Target, a SnoaL-like protein from Paenibacillaceae: MAEDNTRYEQVKMVCGEDCGNAPKKEFLRAFNAAFVCNDIDFIHEKTIEDIHWNIIGRNTLQGKDQVFGMLRKLMDKTPTELIISNIITHGYSGSLNGILNLENNMSYAFCNIFRFNSSLNKTKIKEITSYIIDISK

Starting design, an 83-residue minibinder: SDELYRQMVEVKKEIRRKIQEARAAGGADGERRLRTLFALLKMVNRLLFEWLIMKDGNPSEEERRAVESMVREGLAFMRGVLN

Computed backbone of the complex, before any changes:
């Protein structure tokens, strides 16, 4: 069980032993936490201008204006806990899966597949593919 | 302008610092402060969204002025609450 009960604002963060300290895994963990918590300036800094976000079965979003427009719509949700089960990276791709718990017994299982831009200085997210399953009771 | 963006980022940093202080203080008073601070955090993040959507788009002068006015009013409000 993740210790230190890390909190990102009001959201409890739990990460399994396999979350590791590898730089790309730390980046994806930080990015996903920022995404959940609407850390908008971080997300803006860590994404490319023509970012693509495919929410399978729901939306295909192209460019920062559409991606941030969707994030804006999600800001009225109140997440309480982000549980990260696995972070897997290979080359310029990575996946992160887990459970997002919100107020009012809302809960989602998710898997995000990320592609990053190759950068000499900093990694930026180029593409996100999200699988989101409502597991609320 | 970049100055309004910097001011929003600085207010956000101050809100985060005060959240840590309120958590350390604890008790009912600390919890009331946290509720206020989380509301401010949501507000500044929404202002940042509006700013960044406007900056990344091709806004008319009228659209730009409207967003800048909203941000200035929001900053003044948040600073009043934080003081």
């Amino acid at each position: 069980m993740a210790e230190d009960n890390t909190r990102y604002e009001q959201v409890k963060m739990v990460c399994g032993e396999d979350c590791g300290n590898a730089p790309k895994k730390e980046f994806l963990r930080a990015f996903n936490a920022a995404f959940v918590c609407n850390d908008i300036d971080f997300i803006h800094e860590k994404t490319i201008e023509d970012i693509h976000w495919n929410i399978i079965g729901r939306n295909t979003l192209q460019g920062k204006d559409q991606v941030f427009g969707m994030l804006r719509k999600l800001m009225d949700k109140t997440p309480t806990e982000l549980i990260i089960s696995n972070i897997i990276t290979h080359g310029y791709s990575g996946s992160l899966n887990g459970i997002l718990n919100l107020e009012n017994n809302m809960s989602y299982a998710f898997c995000n597949i990320f592609r990053f831009n190759s950068s000499l200085n900093k990694t930026k997210i180029k593409e996100i593919t999200s699988y989101i399953i409502d597991i609320s009771k | 302008s970049d100055e309004l963006y910097r001011q929003m980022v600085e207010v956000k940093k101050e809100i985060r610092r005060k959240i840590q202080e309120a958590r350390a203080a604890g008790g009912a008073d600390g919890e009331r402060r946290l509720r206020t601070l989380f509301a401010l955090l949501k507000m500044v993040n929404r202002l940042l969204f509006e700013w960044l959507i406007m900056k990344d788009g091709n806004p008319s002068e009228e659209e730009r002025r409207a967003v800048e006015s909203m941000v200035r009013e929001g900053l003044a409000f948040m600073r009043g609450v934080l003081n």

The site on the target includes loop residues Glu9, Asn38, Asp39 and Glu49, and a helical surface bearing Ile40, Asp41, His44, Phe68, Arg72 and Met75. Binder helices 1 and 2 face it. Nothing here is measured: every structure and every effect on binding is a model's prediction. Each mutant is made from, and compared with, the template, meaning the best binder so far.

Q: Comment on whether E50Y favours or disfavours binding to the target.

A: It is predicted to favour binding strongly. Glu50, on binder helix 2, forms a salt bridge with target Arg72, whereas tyrosine hydrogen-bonds to it. The ring may offer arginine a broad surface at less cost in shed water, although the contacts alone do not explain so large a gain. This mutant becomes the template.

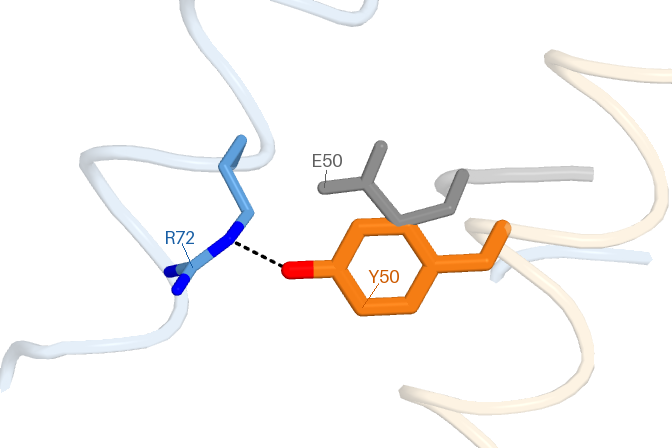
E50Y beside target Arg72, with the old side chain gray, the new one orange and target residues blue. These views use one predicted model apiece and draw its polar contacts as dashes; the text goes by what most predictions agree on, which may be fewer bonds.

Q: Would I53N be a step backward for this binder?

A: Yes, predicted binding worsens sharply. Ile53 on binder helix 2 rests against target Phe68, while asparagine only grazes that ring and target Asp65. A polar amide probably makes a poor cover for an aromatic surface. The template keeps Ile53.

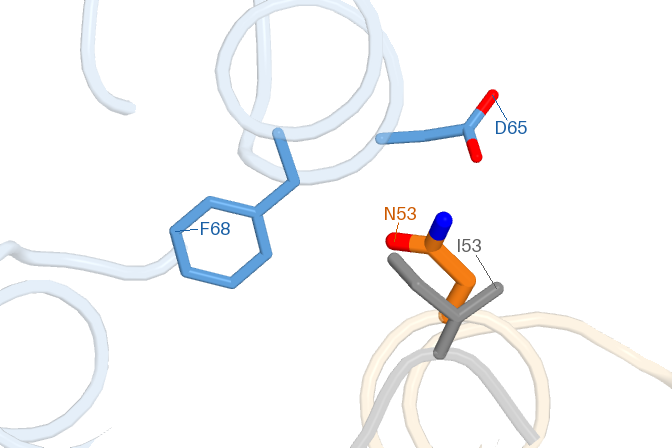
I53N with target Asp65 and Phe68.

Q: Is the R46F mutant expected to keep, gain or lose binding?

A: It is expected to lose a great deal. Arg46 on binder helix 2 lies near the like charge of target Arg72, but also touches target Met75 and pairs with Asp76. Phenylalanine cannot supply that salt bridge, which may be why the mutant has no reliable placement. Arg46 stays.

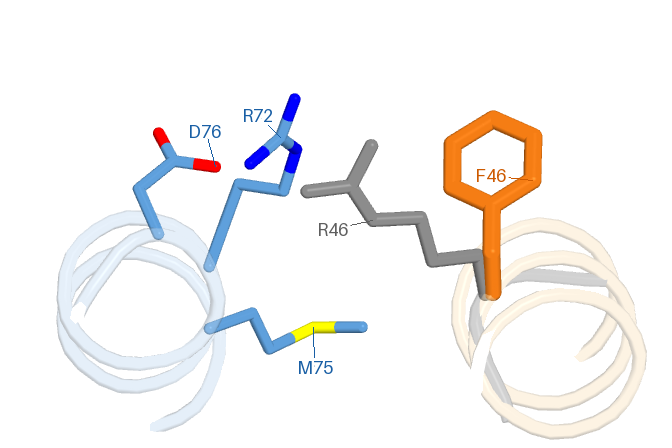
R46F laid onto the template's pose, with target Arg72, Met75 and Asp76.

Q: With F49V, is binding tightened or loosened?

A: Tightened, according to the prediction. Phe49 on binder helix 2 meets target Ile40, Phe68 and Arg72; valine retains these and adds Met75. Binder Val9 now reaches target Asp41, and binder Asn45 bonds to the backbone of target Ile40, while binder Tyr50 trades its hydrogen bond to target Arg72 for packing. The smaller hydrophobic group may let the helices settle more snugly. The template is now F49V/E50Y.

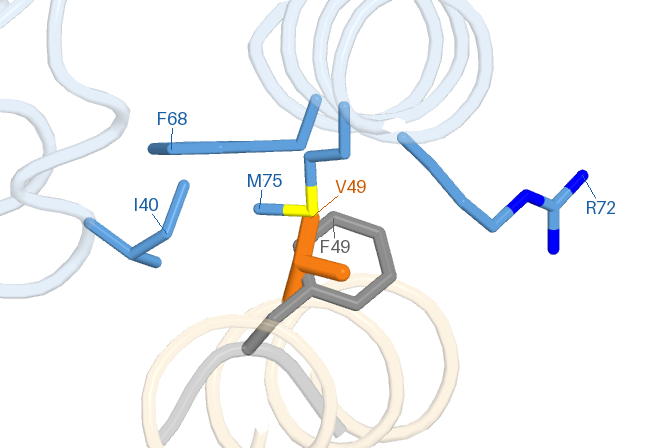
F49V among target Ile40, Phe68, Arg72 and Met75.

Q: Does D56I favour or disfavour binding?

A: It heavily disfavours modelled binding. Asp56 on binder helix 2 sits near target Glu49, another negative charge. Isoleucine removes that pairing, but the binder adopts a different pose, with Ile56 against target Met13. A purely hydrophobic group seems ill suited to the original polar surroundings. The template is unchanged.

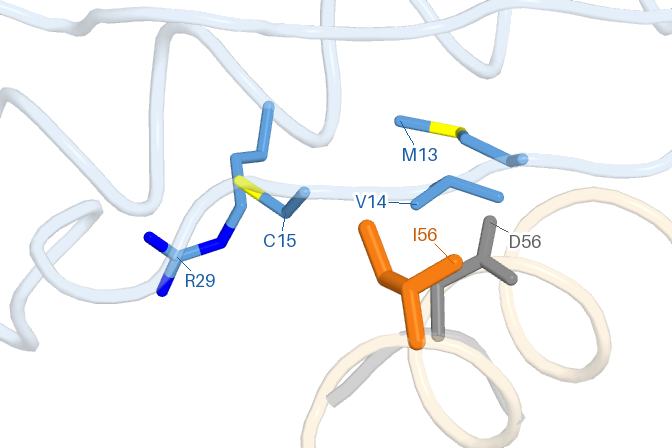
D56I with the old binder laid onto the new pose, near target Met13, Val14, Cys15 and Arg29.

Q: Would L48Y set this binder back?

A: Yes, a long way in predicted binding. Leu48 on binder helix 2 lies against target Ile40 and Asp41. With tyrosine, no dependable arrangement emerges, perhaps because the longer, rigid side chain does not fit there. Leu48 is retained.

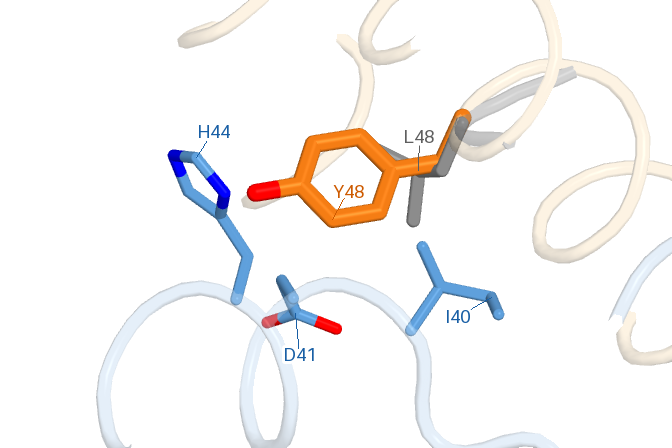
L48Y superimposed on the template's pose, with target Ile40, Asp41 and His44.

Q: Should we expect the R16S mutant to keep, gain or lose binding?

A: A large loss is expected. Arg16 on binder helix 1 forms a salt bridge with target Asp39. Serine makes no lasting contact, and the binder sits differently, suggesting that arginine's reach and charge help hold its orientation. The mutation is dropped.

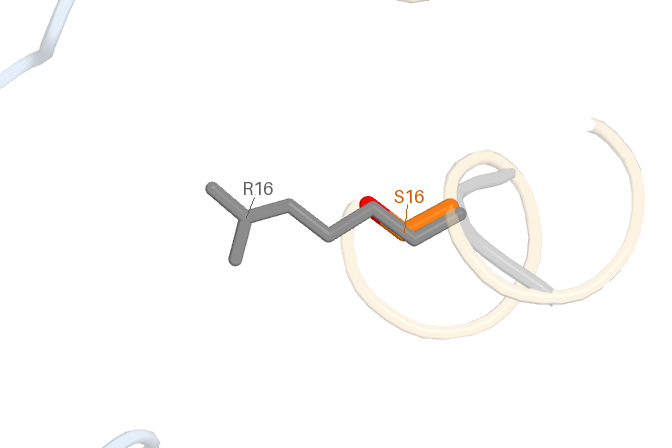
R16S with the old binder laid onto the new pose, and no target residue near enough to draw.

Q: Does R23P tighten or loosen binding?

A: It loosens computed binding greatly. Arg23 on binder helix 1 donates a hydrogen bond to the backbone of target Glu9. Proline cannot do so and tends to disrupt helices; either could explain why the mutant's position is uncertain. The template stands.

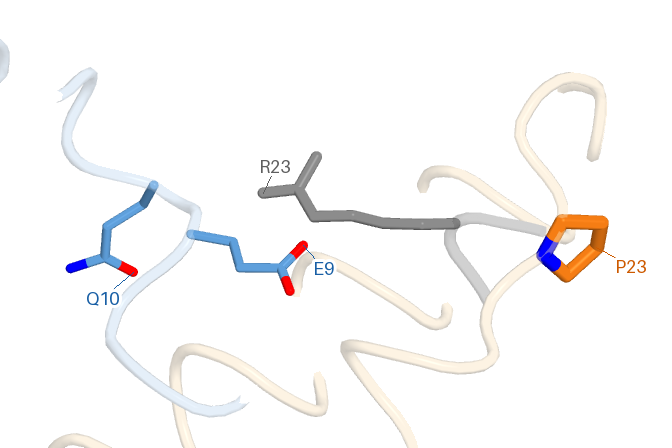
R23P laid onto the template's pose, beside target Glu9 and Gln10.

Q: Comment on whether L52K favours or disfavours binding.

A: It is predicted to disfavour binding severely. Leu52 on binder helix 2 nestles against target His44 and Phe68, whereas the lysine mutant finds no convincing fit. Placing a charge against those rings is probably costly. Leu52 stays.

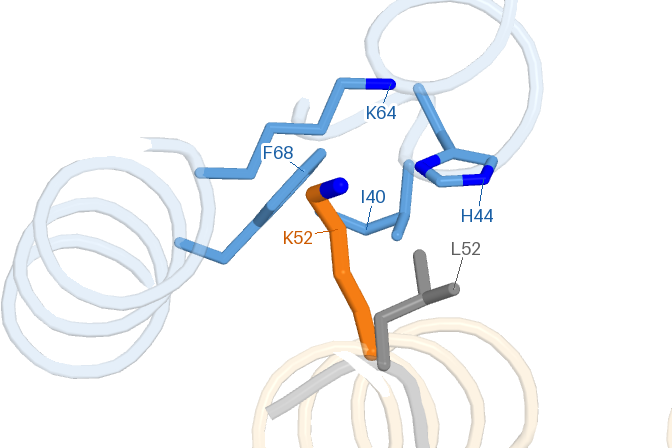
L52K overlaid on the template's pose, with target Ile40, His44, Lys64 and Phe68.

Q: Would N45F be a step backward?

A: Yes, modelled binding is much worse. Asn45 on binder helix 2 hydrogen-bonds to the target backbone at Asn38 and Ile40. Phenylalanine touches both residues and target Asp39, but cannot make those bonds. Binder Leu48 also loses target Asp41, and binder Ile53 loses target Arg72. Added bulk apparently cannot replace well-placed polar contacts. The template keeps Asn45.

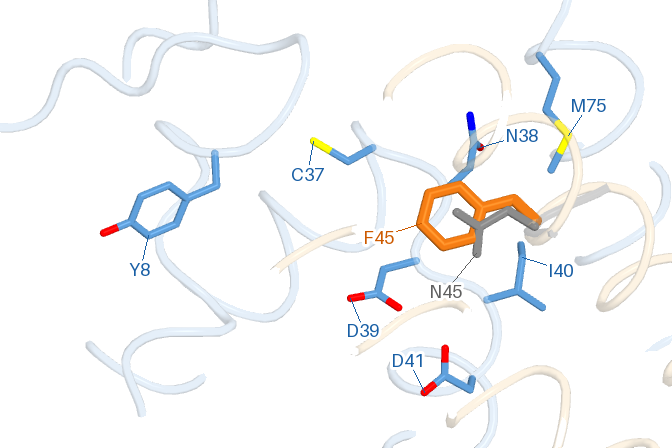
N45F with nearby target residues, including Asn38, Asp39, Ile40 and Asp41.

Q: Is the I53Q mutant likely to keep, gain or lose binding?

A: The prediction is a heavy loss. In this template, binder Ile53 contacts target Phe68 and Arg72; with glutamine, the binder cannot be placed with any certainty. Together with I53N, this suggests that the position needs hydrophobic surface, which neither length of amide supplies. Ile53 remains.

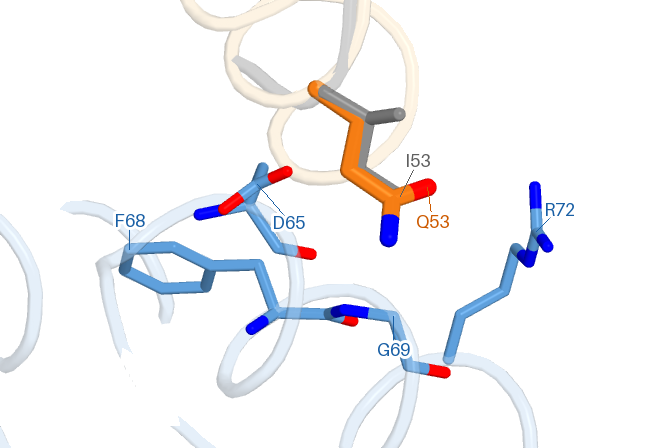
I53Q laid onto the template's pose, with target Asp65, Phe68, Gly69 and Arg72.

Q: With K12R, is binding tightened or loosened?

A: Much loosened, by the look of the prediction. Lys12 on binder helix 1 forms salt bridges with target Asp39 and Asp41. Arginine preserves the charge, yet yields no trustworthy pose. Its broad, flat tip may fit these acids less well than lysine's compact one. Lys12 is kept.

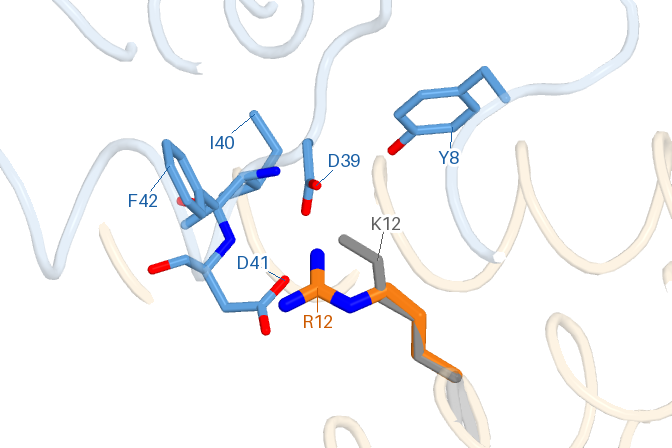
K12R superimposed on the template's pose, near target Asp39, Ile40 and Asp41.

Q: Does R23H favour or disfavour binding?

A: It strongly disfavours predicted binding. Histidine can donate a hydrogen bond, but may be too short to reach the backbone of target Glu9 as binder Arg23 does. The modelled complex is too uncertain to confirm this. The template is unchanged.

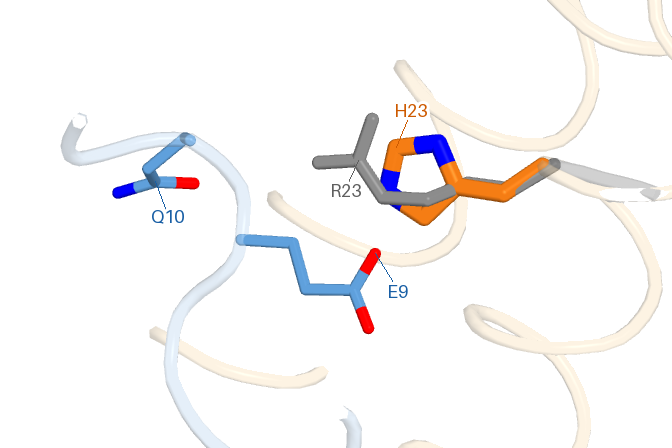
R23H overlaid on the template's pose, with target Glu9 and Gln10.

Q: Would I19A be a step backward for this binder?

A: No, the prediction is more like standing still. Ile19 on binder helix 1 only brushes target Glu9, and alanine has no persistent contact, so there seems little to lose. With no clear gain, the template retains Ile19.

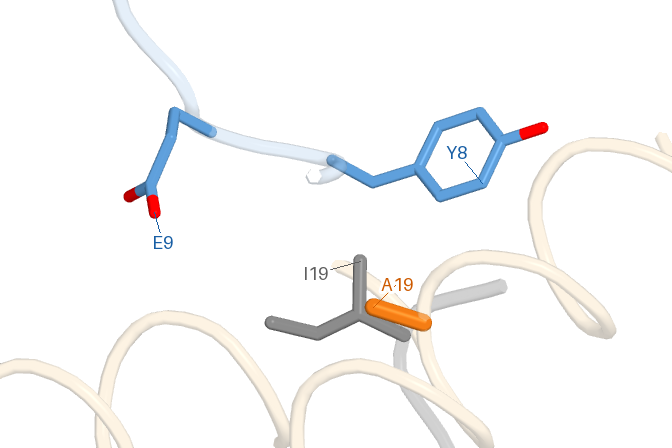
I19A near target Tyr8 and Glu9.

Q: Is the R23N mutant expected to keep, gain or lose binding?

A: It is expected to lose substantially. The template links binder Arg23 to the backbone of target Glu9, while the mutant has no well-defined pose. Asparagine, histidine and proline all lack arginine's length and dependable positive charge, a plausible common cause. Arg23 stays.

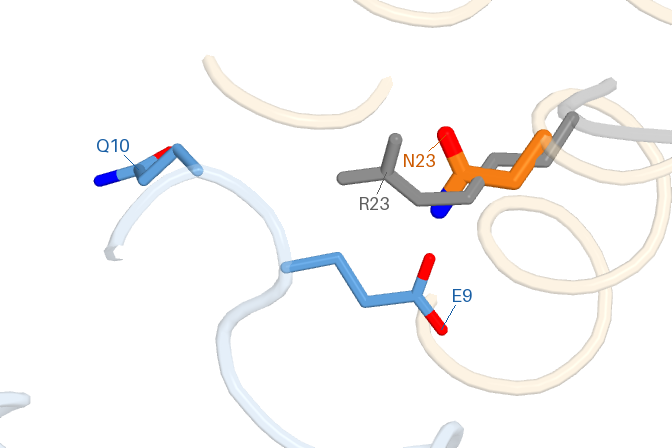
R23N laid onto the template's pose, next to target Glu9 and Gln10.

Q: With D56H, is binding tightened or loosened?

A: Greatly tightened, as modelled. Where binder Asp56 faces the like charge of target Glu49, histidine hydrogen-bonds to it and leans on target Lys64 and Asp65. Binder Tyr5 also gains contact with target Asp41 and a hydrogen bond to Glu45, and binder Arg16 bonds to target Tyr8, though binder Ile53 loses target Arg72. Comparison with D56I suggests that removing repulsion is not enough, and that a polar partner matters. D56H joins the template.

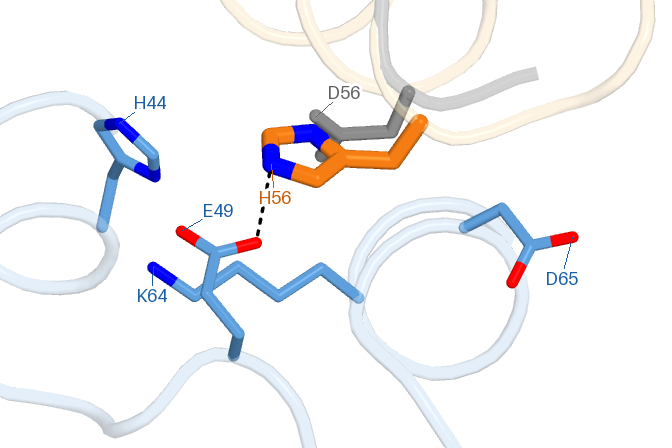
D56H with target His44, Glu49, Lys64 and Asp65.

The best design overall is F49V/E50Y/D56H, with a confidently modelled interface and far better predicted binding than the start: SDELYRQMVEVKKEIRRKIQEARAAGGADGERRLRTLFALLKMVNRLLVYWLIMKHGNPSEEERRAVESMVREGLAFMRGVLN

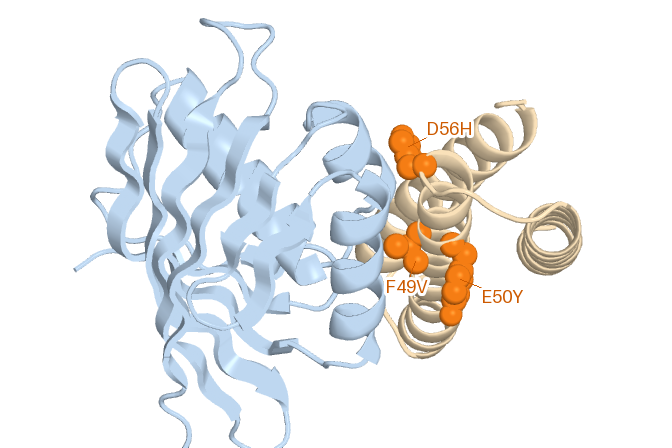
The whole final complex, with the target pale blue, the binder pale orange and the F49V/E50Y/D56H side chains as orange spheres.

On binder helix 1, the predictions favour positive side chains of particular shape and reach: Lys12 for target Asp39 and Asp41, Arg16 for target Glu9 and Asp39, and Arg23 for the backbone of target Glu9. Binder position 19 tolerates trimming to alanine.

On helix 2, they favour aliphatic Leu48, Val49, Leu52 and Ile53 over the target patch around Ile40 and Phe68. Around these belong hydrogen-bonding groups: binder Asn45 for the target backbone, Tyr50 for target Arg72 and His56 for target Glu49. Binder Arg46 is preferred to phenylalanine despite the like charge nearby.

The predictions argue against shortening the binder's arginines at 16 and 23, exchanging lysine for arginine at 12, placing bulky rings at 45, 48 or 49, putting lysine at 52 or an amide at 53, and facing target Glu49 with an acidic or purely hydrophobic side chain.